Edits to a minibinder against an actinomycete protein

The target was a pyridoxamine 5'-phosphate oxidase putative domain-containing protein from Actinomycetes.

Target sequence: MYEPGSTPTSERAADMTLSAEDTAFIEKNPTAAMITLAADGPTKAARVIVAILGGRLWSAGTVDRARTRRLLRDPRSTLFVFEQGHGYRSLETTVTILDGPAGTDANVRLFRKIRGRPAGPIEFFGTEYDEEAFRSAMIADGRIVYEFNVLRSSGVDHVLTEAPTLDARSQHRS

Starting binder sequence: SEERKRIAAAIIALLKKYLTPEEVQEILSLAKAADEAEEGDDGLVSPMILKNVAINAVKKNYGIDSELVKLLKKIV

Backbone model:
């Protein structure tokens, strides 16, 4: 139970390592609903792309984005990731904002991951930049990275239970 | 920032000189989607994203050597 007034410096944030199954699902389905909390109570959802880099779950952002302001007030965010079928993951997180030089470094790594280009030019919305130019562009555009610290992961790992047939049993079930 | 707003406005003004209102609106919609903008944002589209989306859209419809592409590339 959470006790008001006894909160440690990092709040009740607890990192868990994403399982190999969670990682594979997220990497196959990187489009997520990113849910943040408005001050007056409602939740707000935005469509984002997420990536996993060295076990860290990241998404790009901008310093003056509405969801960034919400996270500075209340760092809780739920990521919802789903496929065309029934599979999904709901990830309860708190967000660390990577800004300044750390944010610029993170953006280089993030866009190289998203575009599948570990070296050489970095593509940003159809335009290629050498790394120095890309870093300057990220700074000029006020770009940051959201680092999601996963507290809890839940979802459906399994698909339908089918009536027994030879073909059905040869499929990868749940 | 005021500088980012001024740059975005310059890009939009340039697009309006060469494109139909429907084409301008499509580019703006693409840029907002690419910027992952949401309701409640300041209405500011990233000038870098807007420029790059506009360049790609114009190249697709009018060719890489069009006057508009050349002008867009000059905007900082």
């Amino acid at each position: 139970m959470y006790e008001p007034g006894s909160t440690p410096t990092s709040e009740r944030a607890a990192d868990m390592t994403l399982s190999a199954e969670d990682t594979a699902f997220i990497e196959k389905n990187p489009t997520a609903a990113m849910i943040t909390l408005a001050a007056d109570g409602p939740t707000k959802a935005a469509r984002v792309i997420v990536a996993i880099l060295g076990g860290r779950l990241w998404s790009a952002g901008t310093v003056d984005r509405a969801r960034t302001r919400r996270l500075l007030r209340d760092p809780r965010s739920t990521l919802f990731v789903f496929e065309q079928g029934h599979g999904y993951r709901s990830l309860e997180t708190t967000v660390t904002i990577l800004d300044g030089p750390a944010g610029t470094d993170a953006n280089v790594r993030l866009f190289r991951k998203i575009r599948g280009r570990p070296a050489g030019p970095i593509e940003f919305f159809g335009t290629e930049y050498d790394e120095e130019a890309f870093r300057s562009a990220m700074i000029a555009d006020g770009r940051i990275v959201y680092e999601f610290n996963v507290l809890r992961s839940s979802g459906v790992d399994h698909v339908l239970t089918e009536a027994p047939t030879l073909d059905a049993r040869s499929q990868h079930r749940s | 920032s005021e500088e980012r707003k001024r740059i975005a406005a310059a890009i939009i003004a340039l697009l309006k000189k060469y494109l139909t209102p429907e084409e301008v609106q499509e580019i703006l919609s693409l840029a907002k989607a690419a910027d992952e903008a949401e309701e409640g944002d300041d209405g500011l589209v990233s000038p870098m994203i807007l420029k790059n989306v506009a360049i790609n859209a114009v190249k697709k419809n009018y060719g890489i050597d069009s006057e508009l592409v050349k002008l867009l590339k000059k905007i900082v």

Every structure and binding outcome described here was computed rather than measured.

The first round made the edit E36V in the binder's second helix, where the glutamate had rested against target V48, hydrogen-bonded to the I49 backbone and formed a salt bridge with R67. Given this edit, the variant was expected to bind about as well as the starting design. The valine touched only R67, suggesting that the other contacts were dispensable.

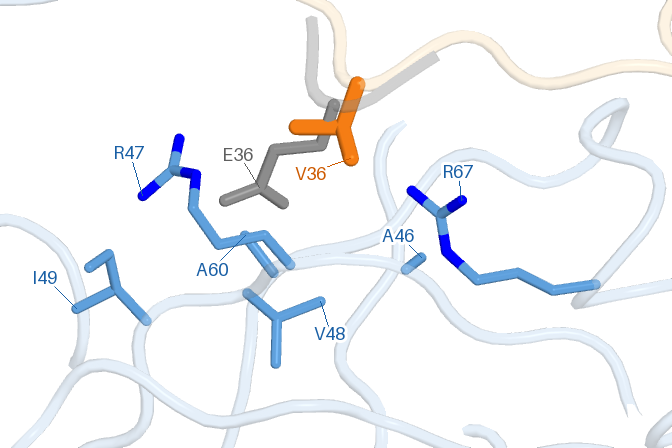
E36V near target V48, I49 and R67, with the old side chain gray, the new one orange and target residues blue. In every panel, a dashed line is a polar contact in that particular model; the text follows the consensus of the predictions, so the two can differ.

The edit D41E lengthened an aspartate in the loop after the second helix, which had paired with target R65 and hydrogen-bonded to the A66 backbone. When introduced, it had no clear effect on predicted binding. The glutamate kept both interactions, so the loop apparently accommodated a longer acid.

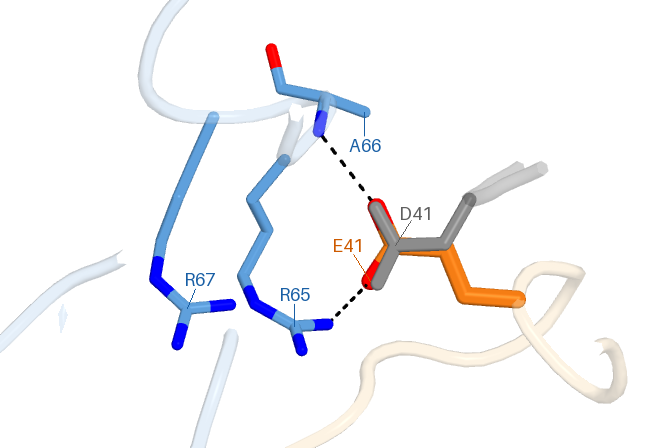
D41E beside target R65, A66 and R67.

D41Q replaced the same partner of target R65 with a neutral amide. This edit was expected to lower affinity. The variant could not be placed reliably on the target, leaving it unclear whether the lost charge or the glutamine itself was responsible.

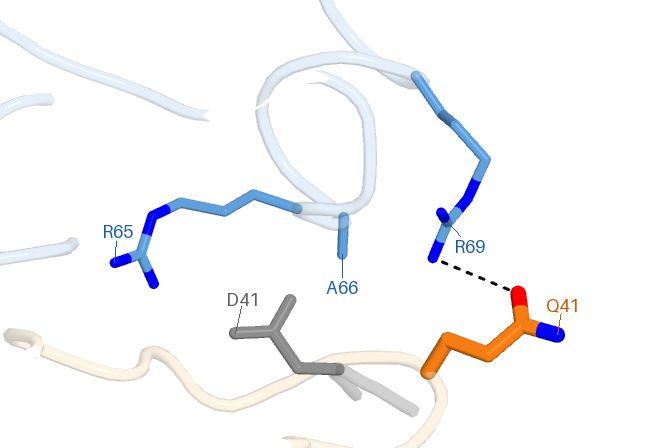
D41Q beside target R65, A66 and R69.

D41G removed the side chain that had reached target R65 and A66 altogether. With this edit, the binder was predicted to bind much as before. It shifted position, and the glycine backbone hydrogen-bonded to R65. Loss of charge alone therefore seemed unlikely to explain the glutamine result.

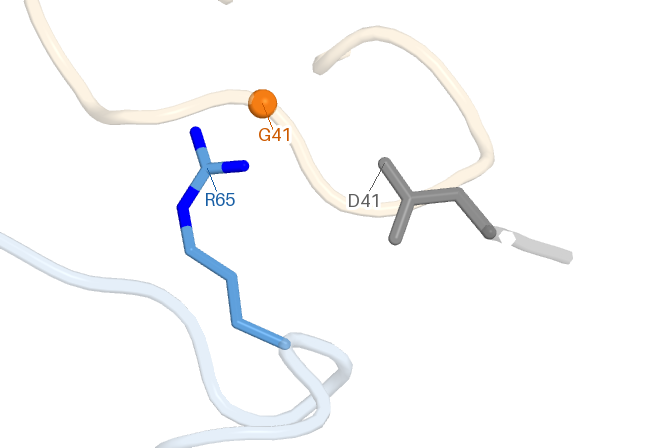
D41G near target R65, with the old binder laid onto the new pose.

The fifth round, E36Q, neutralized the glutamate that contacted target V48, I49 and R67. Introducing it brought no appreciable shift in modelled binding. The glutamine kept everything except the salt bridge, which apparently contributed little.

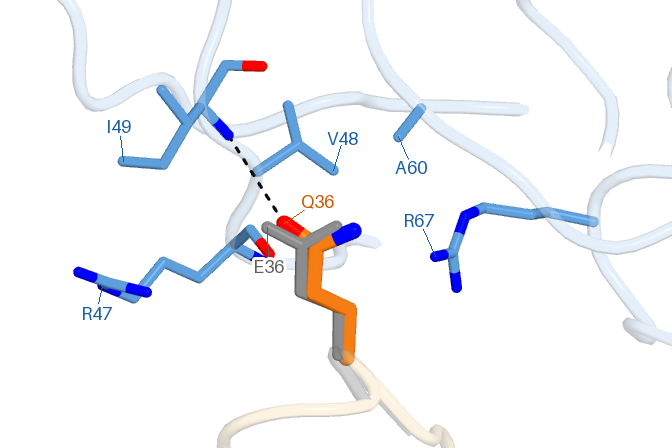
E36Q among target V48, I49 and R67.

In the binder's third helix, N52A shortened an asparagine that had hydrogen-bonded to target T127, Y129 and the F124 backbone. Predicted affinity held steady through this change. The alanine lay against F124 and bonded to T127 through its backbone, perhaps offsetting the loss of the amide.

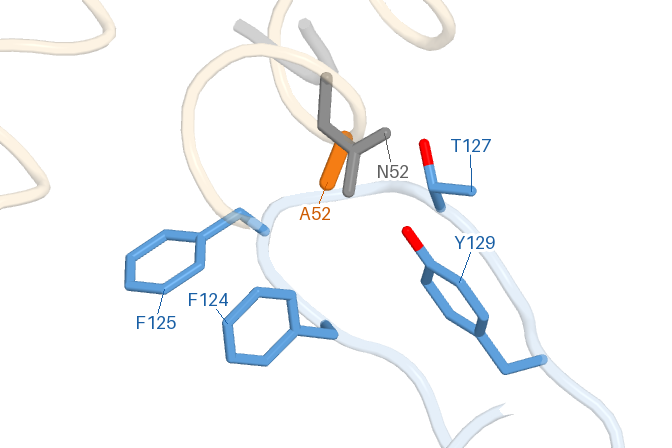
N52A beside target F124, F125, T127 and Y129.

M48K, in the same helix, put a charge in place of a methionine nestled against target Y129, A137 and D141. The variant was expected to fall far short of the best design so far in binding. No dependable complex emerged, but burying a lysine in a partly nonpolar site may have cost more than nearby D141 could repay.

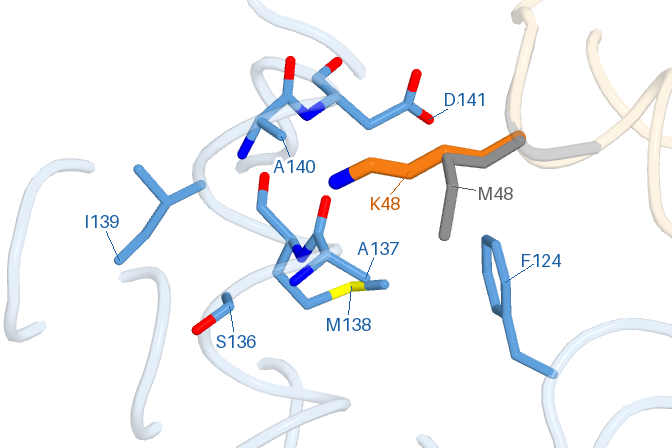
M48K laid onto the earlier design's pose, near target F124, A137 and D141.

G40L added a side chain to a loop glycine whose backbone had bonded to target R69. Once introduced, it left computed binding about the same. The leucine leaned on target R65, while binder D41 gained a salt bridge and binder R4 lost one, possibly an even trade.

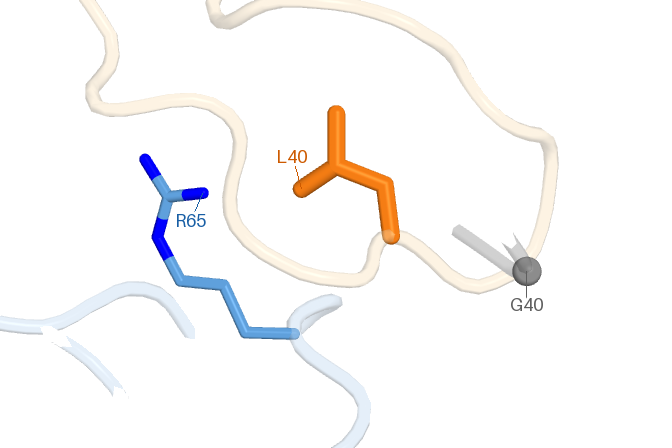
G40L near target R65, with the old binder laid onto the new pose.

V53I enlarged a third-helix valine that only grazed target F125. The edit was expected to leave affinity intact. The isoleucine was just as peripheral, so its extra methyl group probably buried little surface.

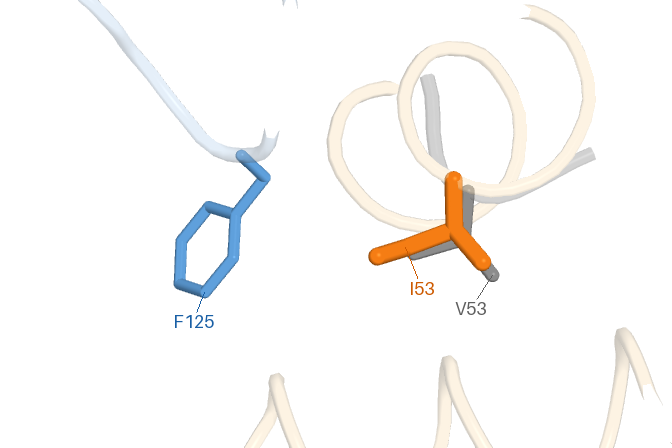
V53I near target F125.

A13E placed an acid in the first helix, at an alanine with no consistent target partner. Given this edit, the binder was predicted to bind no differently. The glutamate also found no partner, presumably because it lay outside the interface.

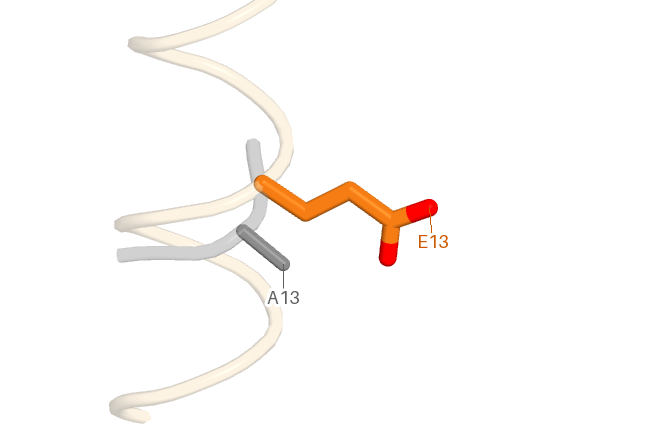
A13E, with no target residue close enough to draw.

E36A cut the glutamate that met target V48, I49 and R67 down to a methyl group. The result was no real change in predicted binding. The binder shifted and the alanine made no lasting contact, further evidence that this side chain mattered little. The starting sequence remained the best design so far.

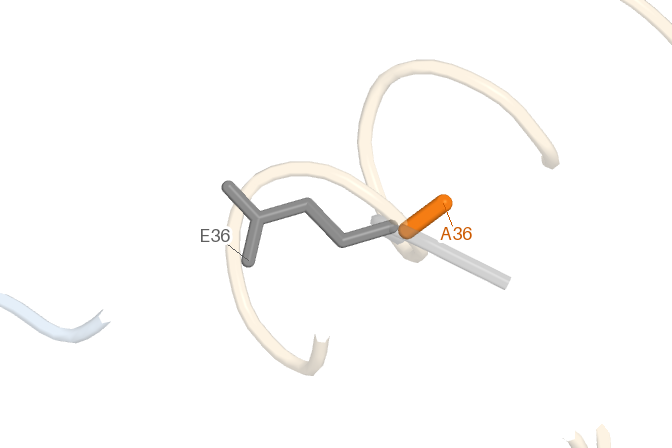
E36A, with the old binder laid onto the new pose and no target residue close enough to draw.

In the twelfth round, E38F put an aromatic ring in the second helix, replacing a glutamate salt-bridged to target R67 and R70. Through this edit predicted affinity rose, and the variant became the best design so far. The binder repositioned, with the ring against target A60, F111 and F125. Burying this nonpolar patch probably repaid more than the salt bridges, which must compete with water.

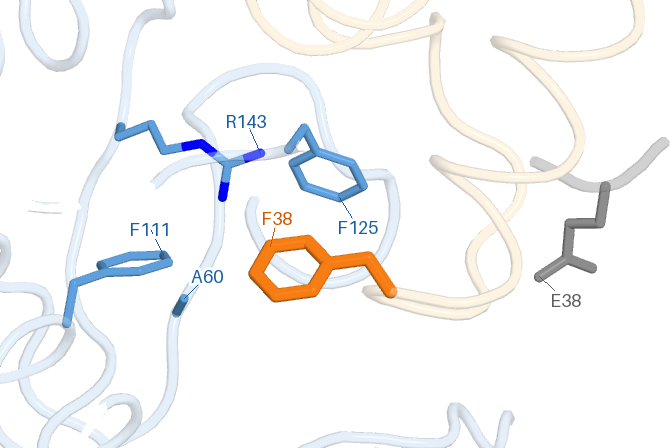
E38F among target A60, F111, F125 and R143, with the old binder laid onto the new pose.

With F38 carried forward, A10E changed another first-helix alanine that lacked a stable target contact. The variant was expected to equal the best design so far in binding. The glutamate likewise stayed clear of the target, which likely explained the tolerance.

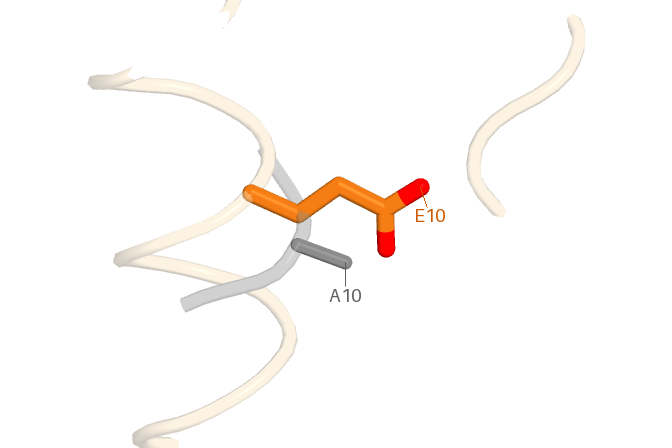
A10E, with no target residue close enough to draw.

D41G was then tried again, the aspartate now lying against target R65 and pairing with R67. Introduced into this binder, it improved predicted binding and was kept alongside E38F. The glycine had no steady contact, but binder D42 now settled against R65. Added flexibility may have helped the loop suit the new binding position, which would explain why the edit had been neutral earlier.

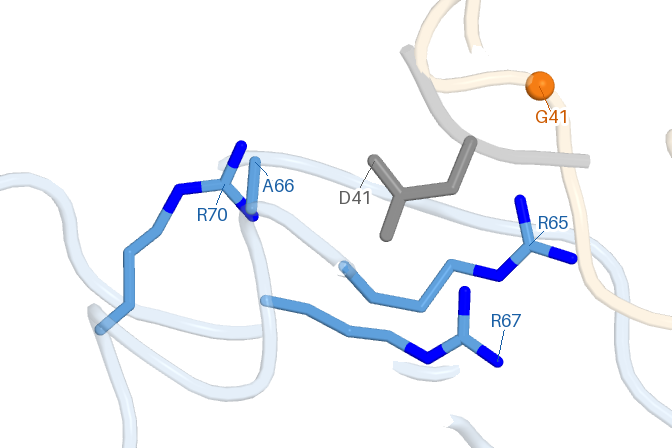
D41G near target R65, A66, R67 and R70.

D35L exchanged a second-helix aspartate, salt-bridged to target R65, for a nonpolar residue. The edit was expected to lower affinity sharply. The leucine scarcely reached R65, and the backbone of binder L44 lost its hydrogen bond to that arginine. The aspartate may thus have held R65 in place for its other partners.

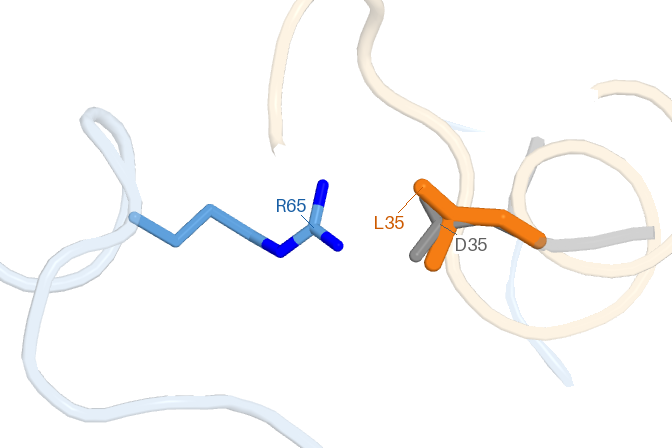
D35L beside target R65.

R4L replaced a first-helix arginine that lay against target D64, D141 and G142 and formed a salt bridge with D64. With this edit, the binder was predicted to bind worse. The leucine still touched both aspartates but lost G142 and the salt bridge, suggesting that this acidic patch favored a long, positive side chain.

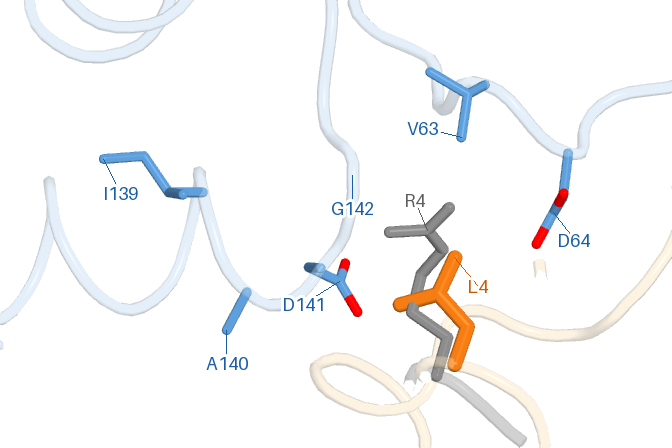
R4L near target D64, D141 and G142.

I49W enlarged a third-helix isoleucine seated against target F124 and F125. Introducing it brought a steep decline in modelled binding. There was no trustworthy arrangement of the complex to inspect, though tryptophan was plausibly too bulky for the space beside the two rings.

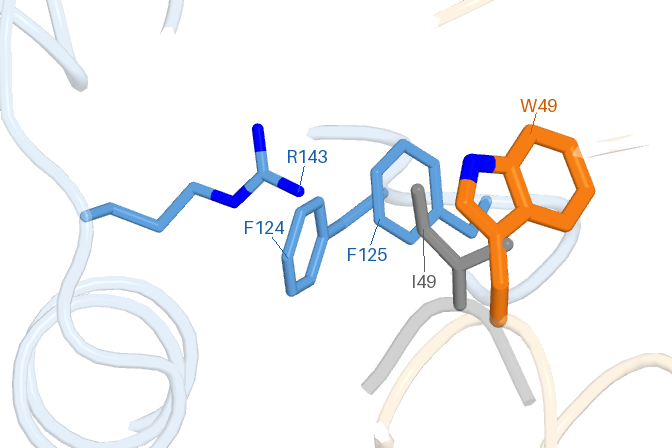
I49W near target F124, F125 and R143.

M48L gave a branched side chain to the position where methionine now touched target F124, A137 and D141. Predicted affinity held steady, and the edit was not kept. The leucine preserved those contacts, which, set against the lysine result, suggested that nonpolar character mattered more than exact shape.

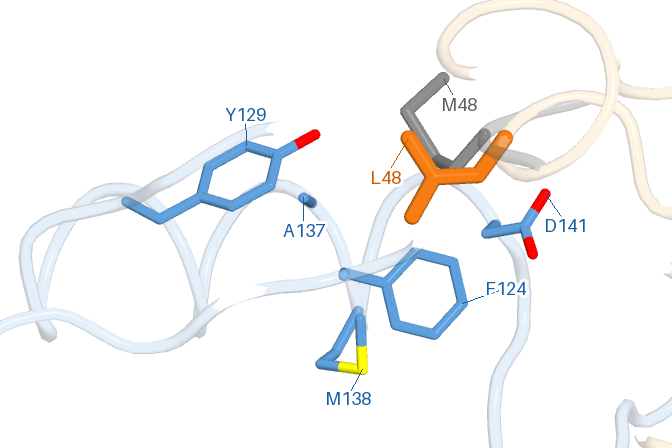
M48L among target F124, A137 and D141.

The best design overall carried E38F and D41G. It formed a confidently modelled complex and was predicted to bind far better than the starting binder.

Final binder sequence: SEERKRIAAAIIALLKKYLTPEEVQEILSLAKAADEAFEGGDGLVSPMILKNVAINAVKKNYGIDSELVKLLKKIV

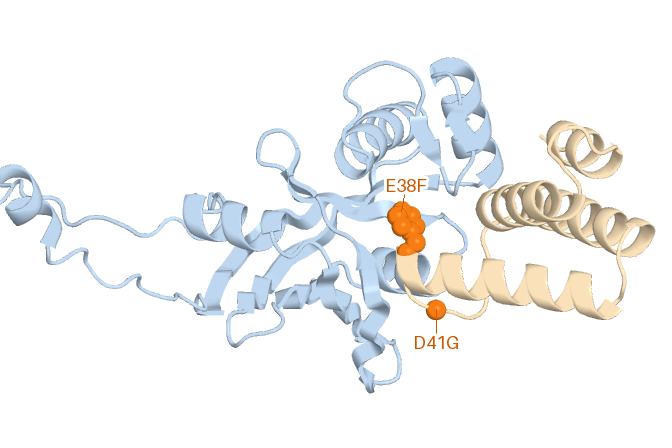
The final complex, with the target pale blue, the binder pale orange and the changes E38F and D41G marked by orange spheres.

The predictions favored a binder with a nonpolar center: a phenylalanine at position 38 against target A60, F111 and F125, an isoleucine at 49 against F124 and F125, and a methionine or leucine at 48 against F124 and A137. Around it they favored complementary charges, with binder R4 facing target D64 and binder D35 facing target R65. A glycine at loop position 41 helped once F38 was present. Binder positions 10, 13, 36, 40, 52 and 53 tolerated the edits tried, even where hydrogen bonds were lost. The changes to avoid, by these predictions, were lysine at 48, tryptophan at 49, leucine in place of the charges at 4 and 35, and, at least in the starting design, glutamine at 41.